# Designing a minibinder for uroporphyrin-III C-methyltransferase

The target is uroporphyrin-III C-methyltransferase from Corynebacterium.

Target sequence: MIHTAKVHDVLRGDATVHGRGVLTDRLWPRGVAKADMEWAWLKNVAPSTELRKWYGHDPEKWTEFRKRYRAELDELAAEGQEDVEKLLQWAEDDLTLLYGVADREHNQAIVLAEWLTKRLHKS

Starting binder sequence: QTIEEELEAELEAELANEDEYGYNAQSRRSRRLQRLLERFRRRGLSEEELDRLYEFYMEVLEAAAESSDAQAAAARRQSFRAYIRRLRRRQ

This is the structural model for those sequences.
């Protein structure tokens, strides 16, 4: 099963990592010490810098952001990108996608979880 | 010296220092950045604004470390400097 959690909530004790935890942000989260992070960091699965900046956490852009990010993930998978390949392998067991952004409902980890779940059901 | 000028100076110091990738050097630079961001927070930047400022700063560093597109890296540095100067004017 694929879960998502904000990394700051986990470190505060307000959320739990189920199975393997993995940070999926491109940039290291603000306010998180490296000594406190015990999970893998697969930054190359994150949205491109251009897509993230275009989105700018604008709620009106959410639907288009989801579409564009899924397309980026499809391309990375087709290329055999190393971080995406690891994530697909790990997703066969319980996996928690960790993220640092403030919006808990509309963020890239939500889209990534949906994309992984869909790929697993194609097996 | 304003917080904006200190943040710009911190960025320039990071960009000029190619050989300071040791753990202790990274820790010192991280602490200075954290203190500067806390000063922006106390001045009134929201958590969203702090996230954007932090992301921009980190993107400039990432672009500079990547050798494949020096023109894009330079453009991002200049955009950051302009952004910082606009933050000062909001005071």
């Amino acid at each position: 099963m694929i879960h998502t959690a904000k990394v700051h909530d986990v470190l505060r004790g307000d959320a739990t990592v189920h199975g393997r935890g993995v940070l999926t942000d491109r940039l290291w989260p603000r306010g998180v010490a490296k000594a406190d992070m015990e999970w893998a960091w697969l930054k190359n699965v994150a949205p491109s810098t251009e897509l993230r900046k275009w989105y700018g956490h604008d709620p009106e852009k959410w639907t288009e952001f989801r579409k564009r990010y899924r397309a980026e993930l499809d391309e990375l998978a087709a290329e055999g990108q190393e971080d995406v390949e690891k994530l697909l392998q790990w997703a066969e067991d319980d996996l928690t996608l960790l993220y640092g952004v403030a919006d808990r409902e509309h963020n890239q980890a939500i889209v990534l979880a949906e994309w992984l779940t869909k790929r697993l059901h194609k097996s | 010296q304003t917080i904006e000028e200190e943040l710009e100076a911190e960025l320039e110091a990071e960009l000029a220092n190619e050989d300071e990738y040791g753990y202790n050097a990274q820790s010192r630079r991280s602490r200075r950045l954290q203190r500067l961001l806390e000063r922006f927070r106390r001045r009134g930047l929201s958590e969203e604004e702090l996230d954007r400022l932090y992301e921009f700063y980190m993107e400039v560093l990432e672009a500079a470390a990547e050798s494949s597109d020096a023109q894009a890296a330079a453009a991002r540095r200049q955009s950051f400097r302009a952004y910082i100067r606009r933050l000062r004017r909001r005071q």

Every structure and binding outcome here is computed rather than measured.

## Around the target's Arg30

In the starting binder, our first parent, Leu37 rests against the target's Arg30 and Asp51 forms a salt bridge with it. How would you rate tyrosine in place of Leu37 together with leucine in place of Asp51?

Prediction: Harmful, most likely. The design has no reliable bound structure. Losing the charge pair may matter, as may the bulky ring, but the swaps cannot be separated.

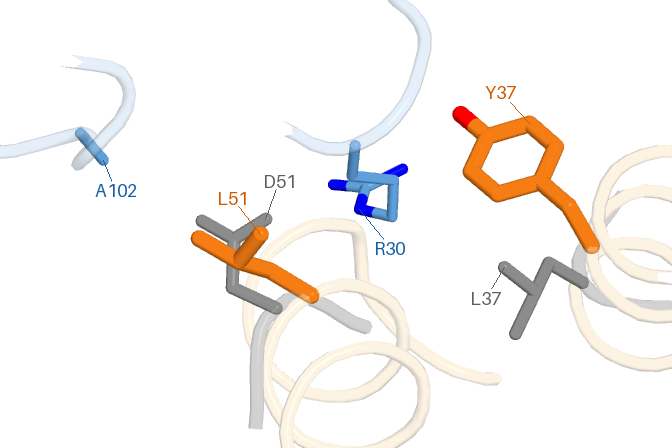
Tyrosine at 37 and leucine at 51, overlaid on the parent's pose near the target's Arg30 and Ala102, with old side chains gray, new ones orange and target residues blue. The close-ups each come from a single predicted structure, whose polar contacts are dashed; the text goes by what most predictions agree on, which may be fewer bonds.

The binder's Glu62 only grazes the target's Arg26, Leu27, Lys43 and Thr49. Does asparagine in place of Glu62 help, hurt or do neither?

Prediction: Neutral. Asn62 just brushes Leu27, the binder shifts, and its Asp51 gains a hydrogen bond to the backbone of the target's Ala102. Glu62 seems to contribute little in this parent, which we keep.

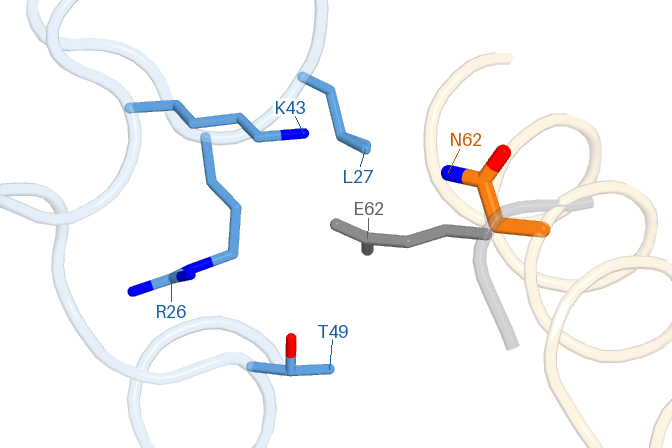
Asparagine in place of Glu62, with the target's Arg26, Leu27, Lys43 and Thr49.

Does methionine in place of the binder's Leu37, which lies against the target's Arg30, make a stronger partner than the parent?

Prediction: No, an equivalent one. The pose moves, yet Met37 still meets Arg30. Either hydrophobic side chain can probably cover the arginine's hydrocarbon stem. Leucine stays.

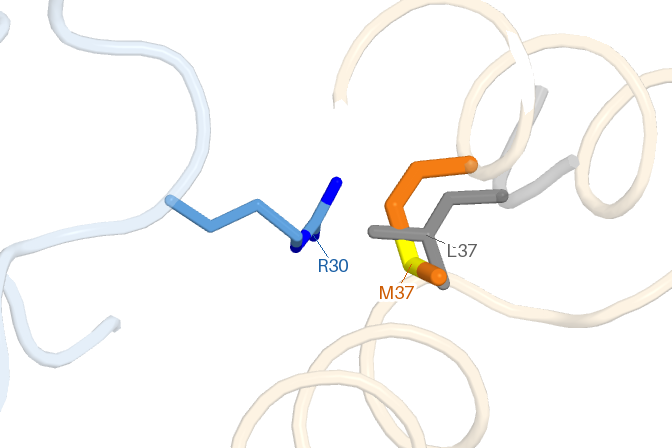
Methionine in place of Leu37, beside the target's Arg30.

The binder's Tyr54 hydrogen-bonds to the backbone of the target's Trp28 and lies against Pro29 and Arg30. What happens to affinity with histidine in place of Tyr54 and alanine in place of the lightly touching Glu62?

Prediction: It falls, and no dependable pose emerges. Since position 62 tolerates asparagine, suspicion leans toward the smaller ring at 54, though neither swap is tested alone.

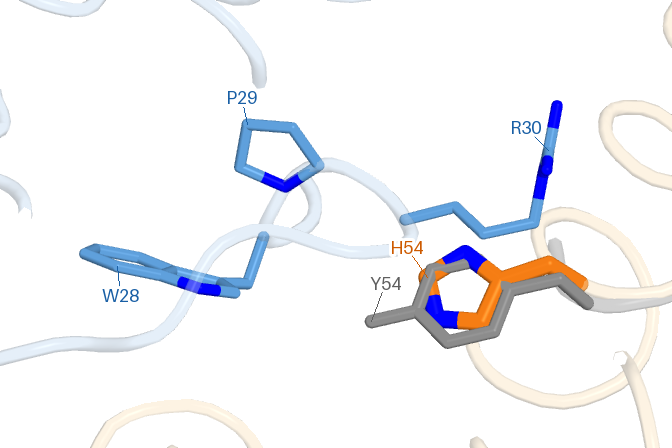
Histidine in place of Tyr54, with the target's Trp28, Pro29 and Arg30.

The binder's Leu50 also sits against the target's Arg30. Would phenylalanine in place of Leu50 hurt the binder's grip?

Prediction: Yes, it would weaken binding. The design's placement becomes uncertain. A rigid ring may fit poorly among the side chains clustered around the arginine.

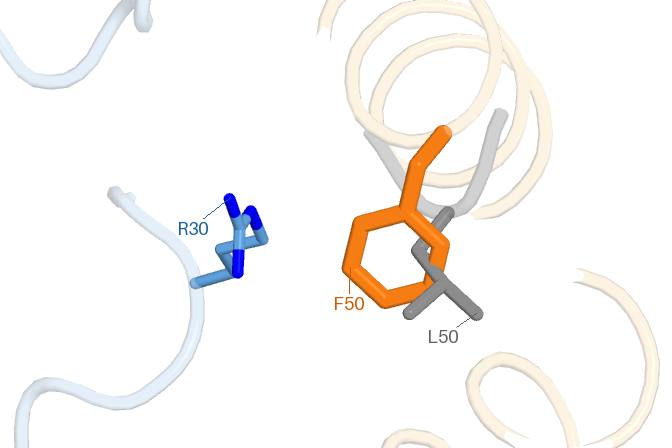
Phenylalanine in place of Leu50, beside the target's Arg30.

The binder's Glu47 holds the target's Arg30 through a salt bridge and a backbone hydrogen bond. How would you rate leucine in place of Glu47?

Prediction: Probably harmful. No convincing complex forms. Leucine cannot pair with a positive charge, which is the likely cost.

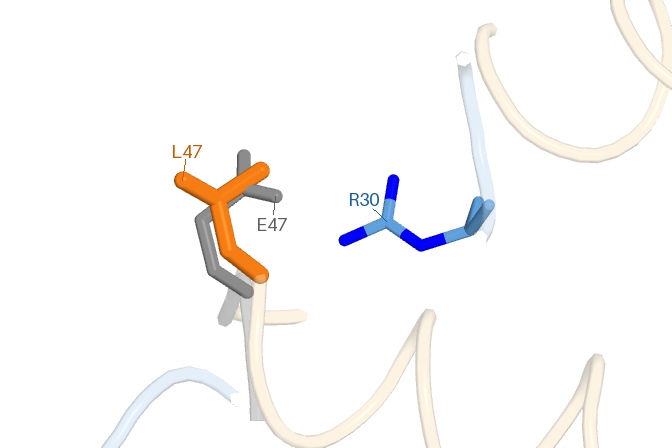
Leucine in place of Glu47, overlaid on the parent's pose beside the target's Arg30.

The binder's own Arg52, unlike the Arg30-bound Glu47, has no stable contact with the target. Does glycine in place of Glu47, with tyrosine in place of that Arg52, help, hurt or do neither?

Prediction: It hurts. Again the pose is unresolved. Glycine removes the acid and may loosen the helix, while the tyrosine's share is unknown.

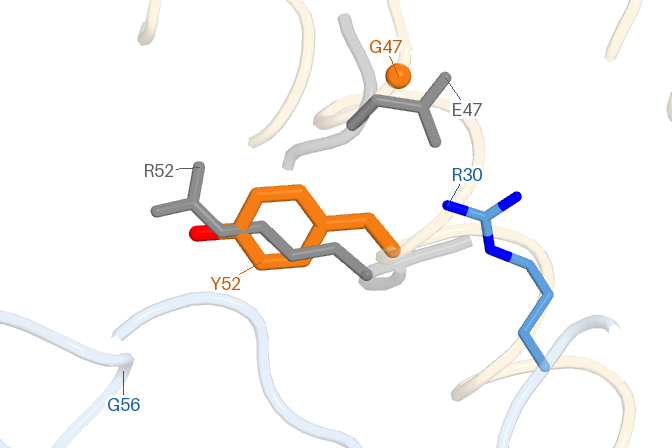
Glycine at 47 and tyrosine at 52, overlaid on the parent's pose with the target's Arg30 and Gly56.

## Along the binder's third helix

The binder's Glu59 forms salt bridges with the target's Arg52 and Lys53, and also leans on Lys53. Does aspartate in place of Glu59 give the target a stronger partner?

Prediction: Yes, a stronger one, and it becomes the parent. Asp59 keeps the Arg52 bridge and still touches Lys53, though that salt bridge is gone. Elsewhere the binder's Gln34 meets the target's Gly31, and its Asp51 and Glu55 gain hydrogen bonds to the Ala102 backbone and His57, respectively. The shorter acid may let the helix seat better.

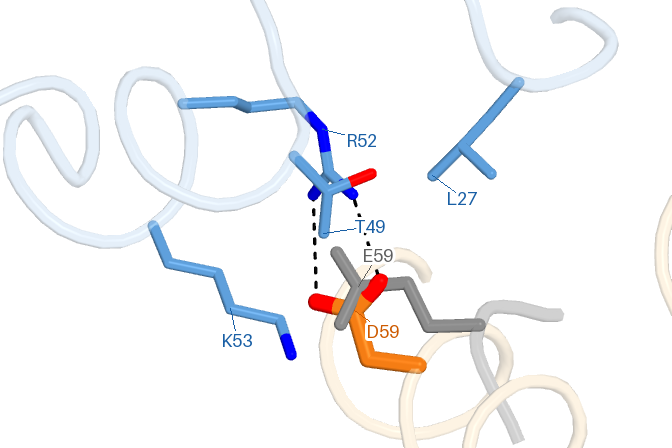
Aspartate in place of Glu59, with the target's Leu27, Thr49, Arg52 and Lys53.

What does methionine in place of the binder's Glu47, the charge partner of the target's Arg30, do to affinity?

Prediction: It lowers it. Met47 lies against the target's Ala102 and no longer holds Arg30. Every uncharged replacement tried here fares worse, which suggests that the acid matters.

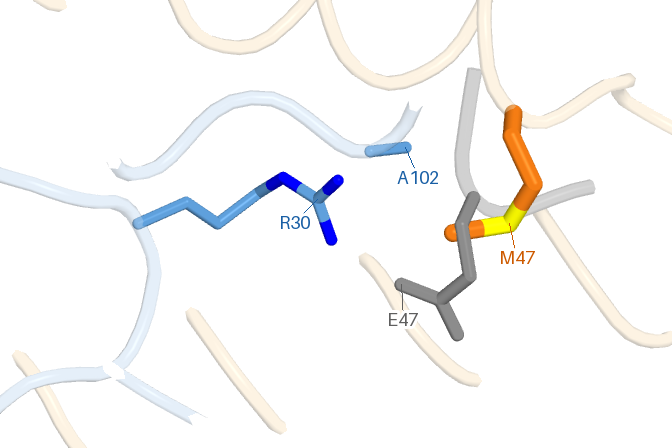
Methionine in place of Glu47, with the target's Arg30 and Ala102.

The binder's Glu55 touches the target's Leu27 and His57, hydrogen-bonds to His57 and pairs with Arg52. Asp59 pairs with that same arginine and touches Lys53. Would threonine in place of Glu55 and serine in place of Asp59 hurt the grip?

Prediction: Yes, it would weaken greatly. No trustworthy pose remains. Short, neutral side chains leave the target's Arg52 without either acid, a plausible cause.

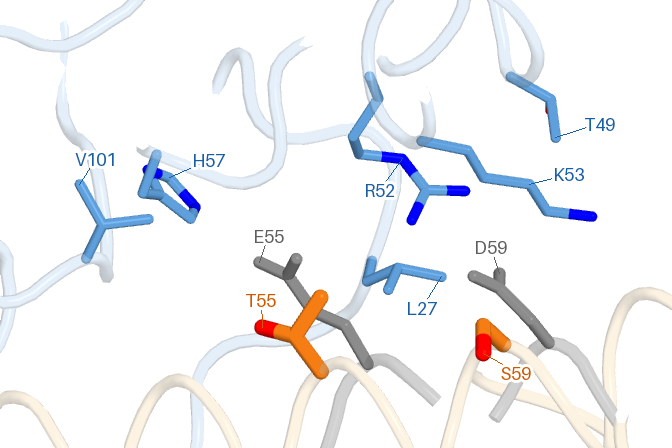
Threonine at 55 and serine at 59, with the target's Leu27, Arg52, Lys53 and His57 among the residues drawn.

The binder's Asp51 bridges to the target's Arg30 and hydrogen-bonds to the Ala102 backbone. How would you rate glutamine in place of Asp51?

Prediction: Most likely harmful. Gln51 offers Arg30 only a hydrogen bond and misses Ala102. The binder's Gln34, Leu50 and Glu55 lose their packing against the target's Gly31, Arg30 and His57, respectively. Polarity without charge appears insufficient, consistent with the earlier design carrying leucine here.

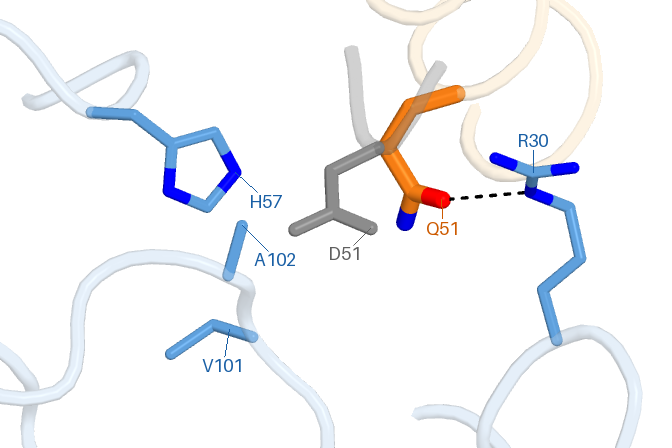
Glutamine in place of Asp51, with the target's Arg30, His57, Val101 and Ala102.

Does leucine in place of the binder's Glu55, which engages the target's Leu27, Arg52 and His57, help, hurt or do neither?

Prediction: It hurts badly. The design finds no credible pose. Leucine might suit Leu27, but it supplies neither the salt bridge nor the hydrogen bond, so glutamate's charged tip probably counts for much.

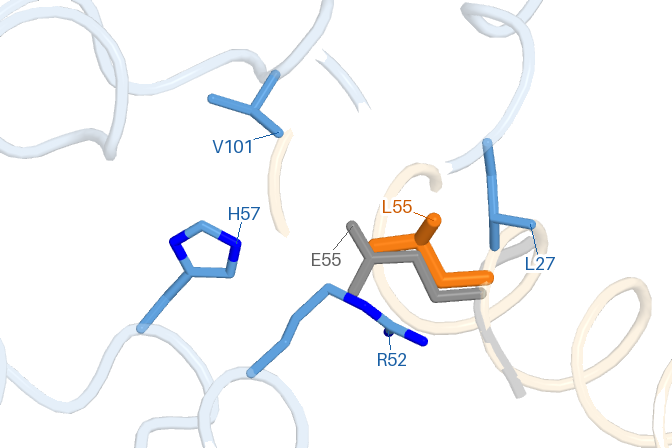
Leucine in place of Glu55, with the target's Leu27, Arg52, His57 and Val101.

The binder's Met58 covers the target's Leu27, and its Leu37 touches Arg30. Do alanine in place of Met58 and valine in place of Leu37 make a stronger partner?

Prediction: No, a far weaker one, with no settled binding position. Both swaps shrink hydrophobic side chains and may leave gaps at the interface.

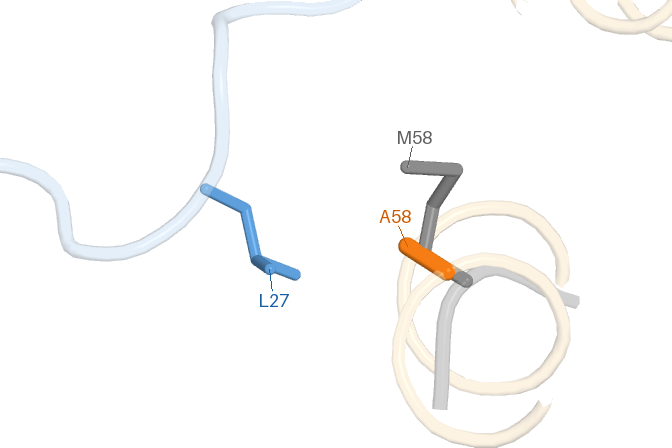
Alanine in place of Met58, beside the target's Leu27.

## Along the binder's second helix

The binder's Gln26 scarcely reaches the target's Lys34. What happens to affinity with glutamate in place of Gln26, plus valine in place of Leu37 beside the target's Arg30?

Prediction: It drops. Glu26 gains a salt bridge to Lys34 and Val37 still touches Arg30. However, the binder's Gln34 loses its packing on Gly31, and its Arg41 comes near the like-charged Arg30. These changes may outweigh the new bridge. Valine also features in the preceding design, but is never tested alone.

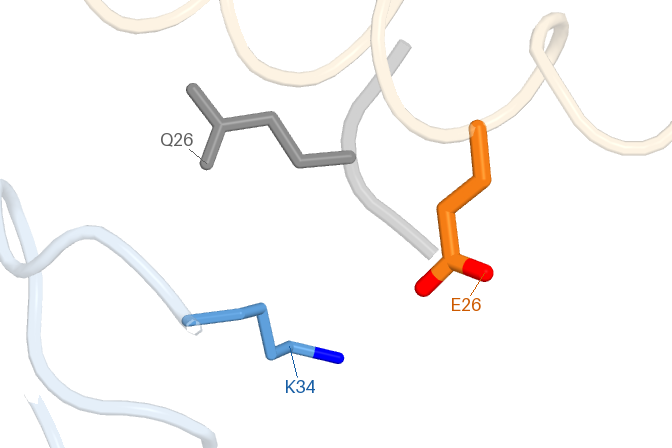
Glutamate in place of Gln26 beside the target's Lys34, with the old binder overlaid on the new pose.

The binder's Ser27 makes no lasting target contact, while its Gln34 touches the target's Gly31 and hydrogen-bonds to that residue's backbone. Would proline in place of Ser27 and methionine in place of Gln34 hurt the grip?

Prediction: No, they would improve it greatly, and this design becomes the parent. Pro27 nestles against the target's Trp28 and Lys34, and Met34 against Arg30 and Gly31. The binder shifts, and its Gln26 now touches Leu27 and hydrogen-bonds to the backbone of the target's Arg26 and Trp28.

The binder gives up Leu50's contact with Arg30, Asp51's bond to Ala102 and Glu55's packing on His57. A closer fit along the target's loop probably outweighs those losses, though neither swap can take sole credit.

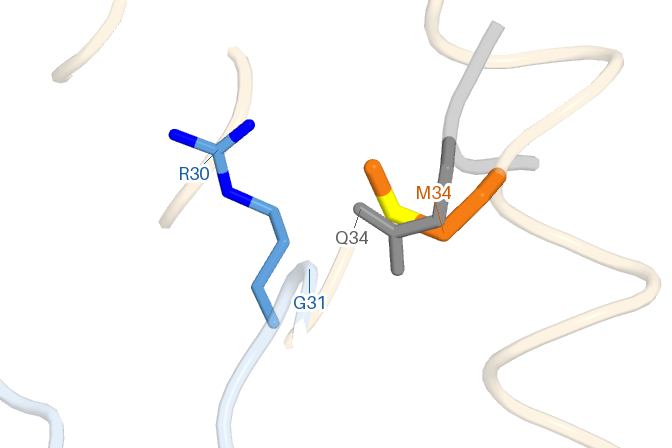
Methionine in place of Gln34, with the target's Arg30 and Gly31.

The binder's Arg28 has no persistent contact with the target. How would you rate aspartate in place of Arg28?

Prediction: Very harmful, most likely. Asp28 makes no lasting contact either, yet the binder's Gln26 loses its hold on the target's Arg26, Leu27 and Trp28. The binder's Leu50 and Asp51 regain their Arg30 and Ala102 contacts, and its Glu62 pairs with Arg26, without making up the difference. The effect seems indirect, perhaps through a change in how the second helix sits.

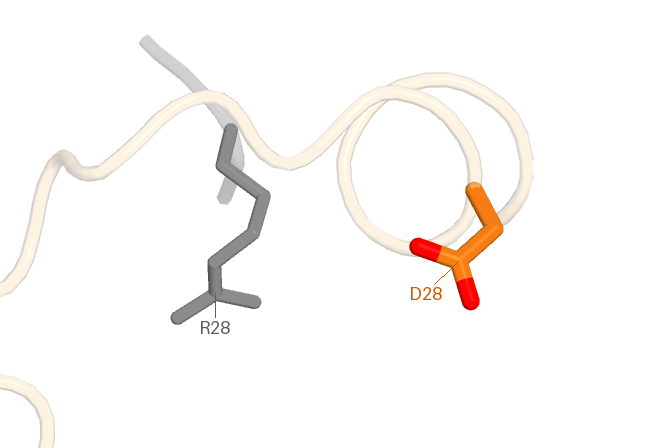
Aspartate in place of Arg28, with the old binder overlaid on the new pose and no target residue near enough to draw.

The binder's Met34 lies against the target's Arg30 and Gly31. Its Tyr54 touches Trp28, Pro29 and Arg30 and hydrogen-bonds to the Trp28 backbone. Does asparagine in place of Met34, with tryptophan in place of Tyr54, help, hurt or do neither?

Prediction: It hurts, so the parent stays. Trp54 preserves the tyrosine's contacts. Asn34 touches Gly31 and hydrogen-bonds to the backbone of Gly31 and Val32, but leaves Arg30. The binder's Ser30 bonds to the backbone of the target's Lys34, while Gln26 trades its backbone bonds and Leu27 contact for packing on Trp28 and Lys34. Losing those Gln26 bonds may again be costly, but the swap responsible is unclear.

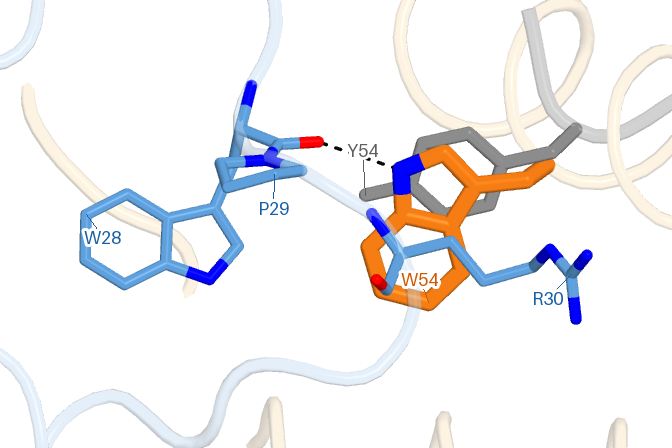
Tryptophan in place of Tyr54, with the target's Trp28, Pro29 and Arg30.

## The whole interface

The best design carries proline in place of Ser27, methionine in place of Gln34 and aspartate in place of Glu59. It is predicted to bind far better than the starting binder, with a confidently modelled interface.

Final binder sequence: QTIEEELEAELEAELANEDEYGYNAQPRRSRRLMRLLERFRRRGLSEEELDRLYEFYMDVLEAAAESSDAQAAAARRQSFRAYIRRLRRRQ

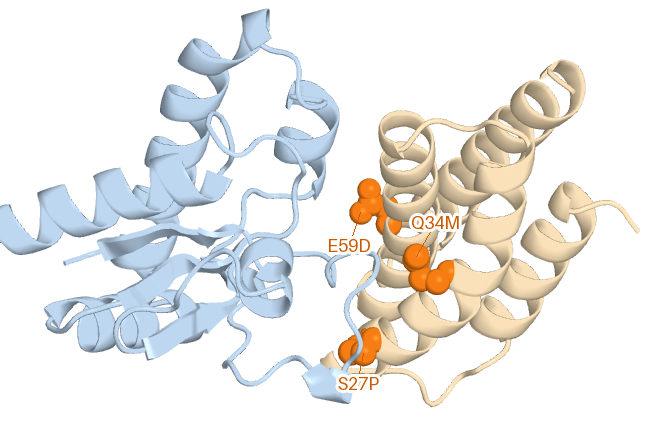
The final complex, with the target pale blue, the binder pale orange and the side chains that differ from the start as orange spheres.

The predictions favor acids facing the target's two key arginines: binder Glu47 and Asp51 for Arg30, and Glu55 and Asp59 for Arg52. At 59, the shorter acid is preferred. At the interface's edge, the binder's Glu62 pairs with the target's Lys43, though it is dispensable in the starting pose.

They also favor close packing along the target's loop from Arg26 to Gly31. The binder supplies the pair Pro27 and Met34, leucine at 37 (or methionine, in the starting binder), Tyr54 with its backbone hydrogen bond, and Met58 over the target's Leu27. The binder's Gln26 adds hydrogen bonds to the loop's backbone.

The predictions argue against neutralizing the acids at binder positions 47, 51 and 55, putting phenylalanine at 50, or reversing the charge of Arg28. Smaller side chains at 37, 54 and 58 also look risky, although that evidence comes only from paired swaps.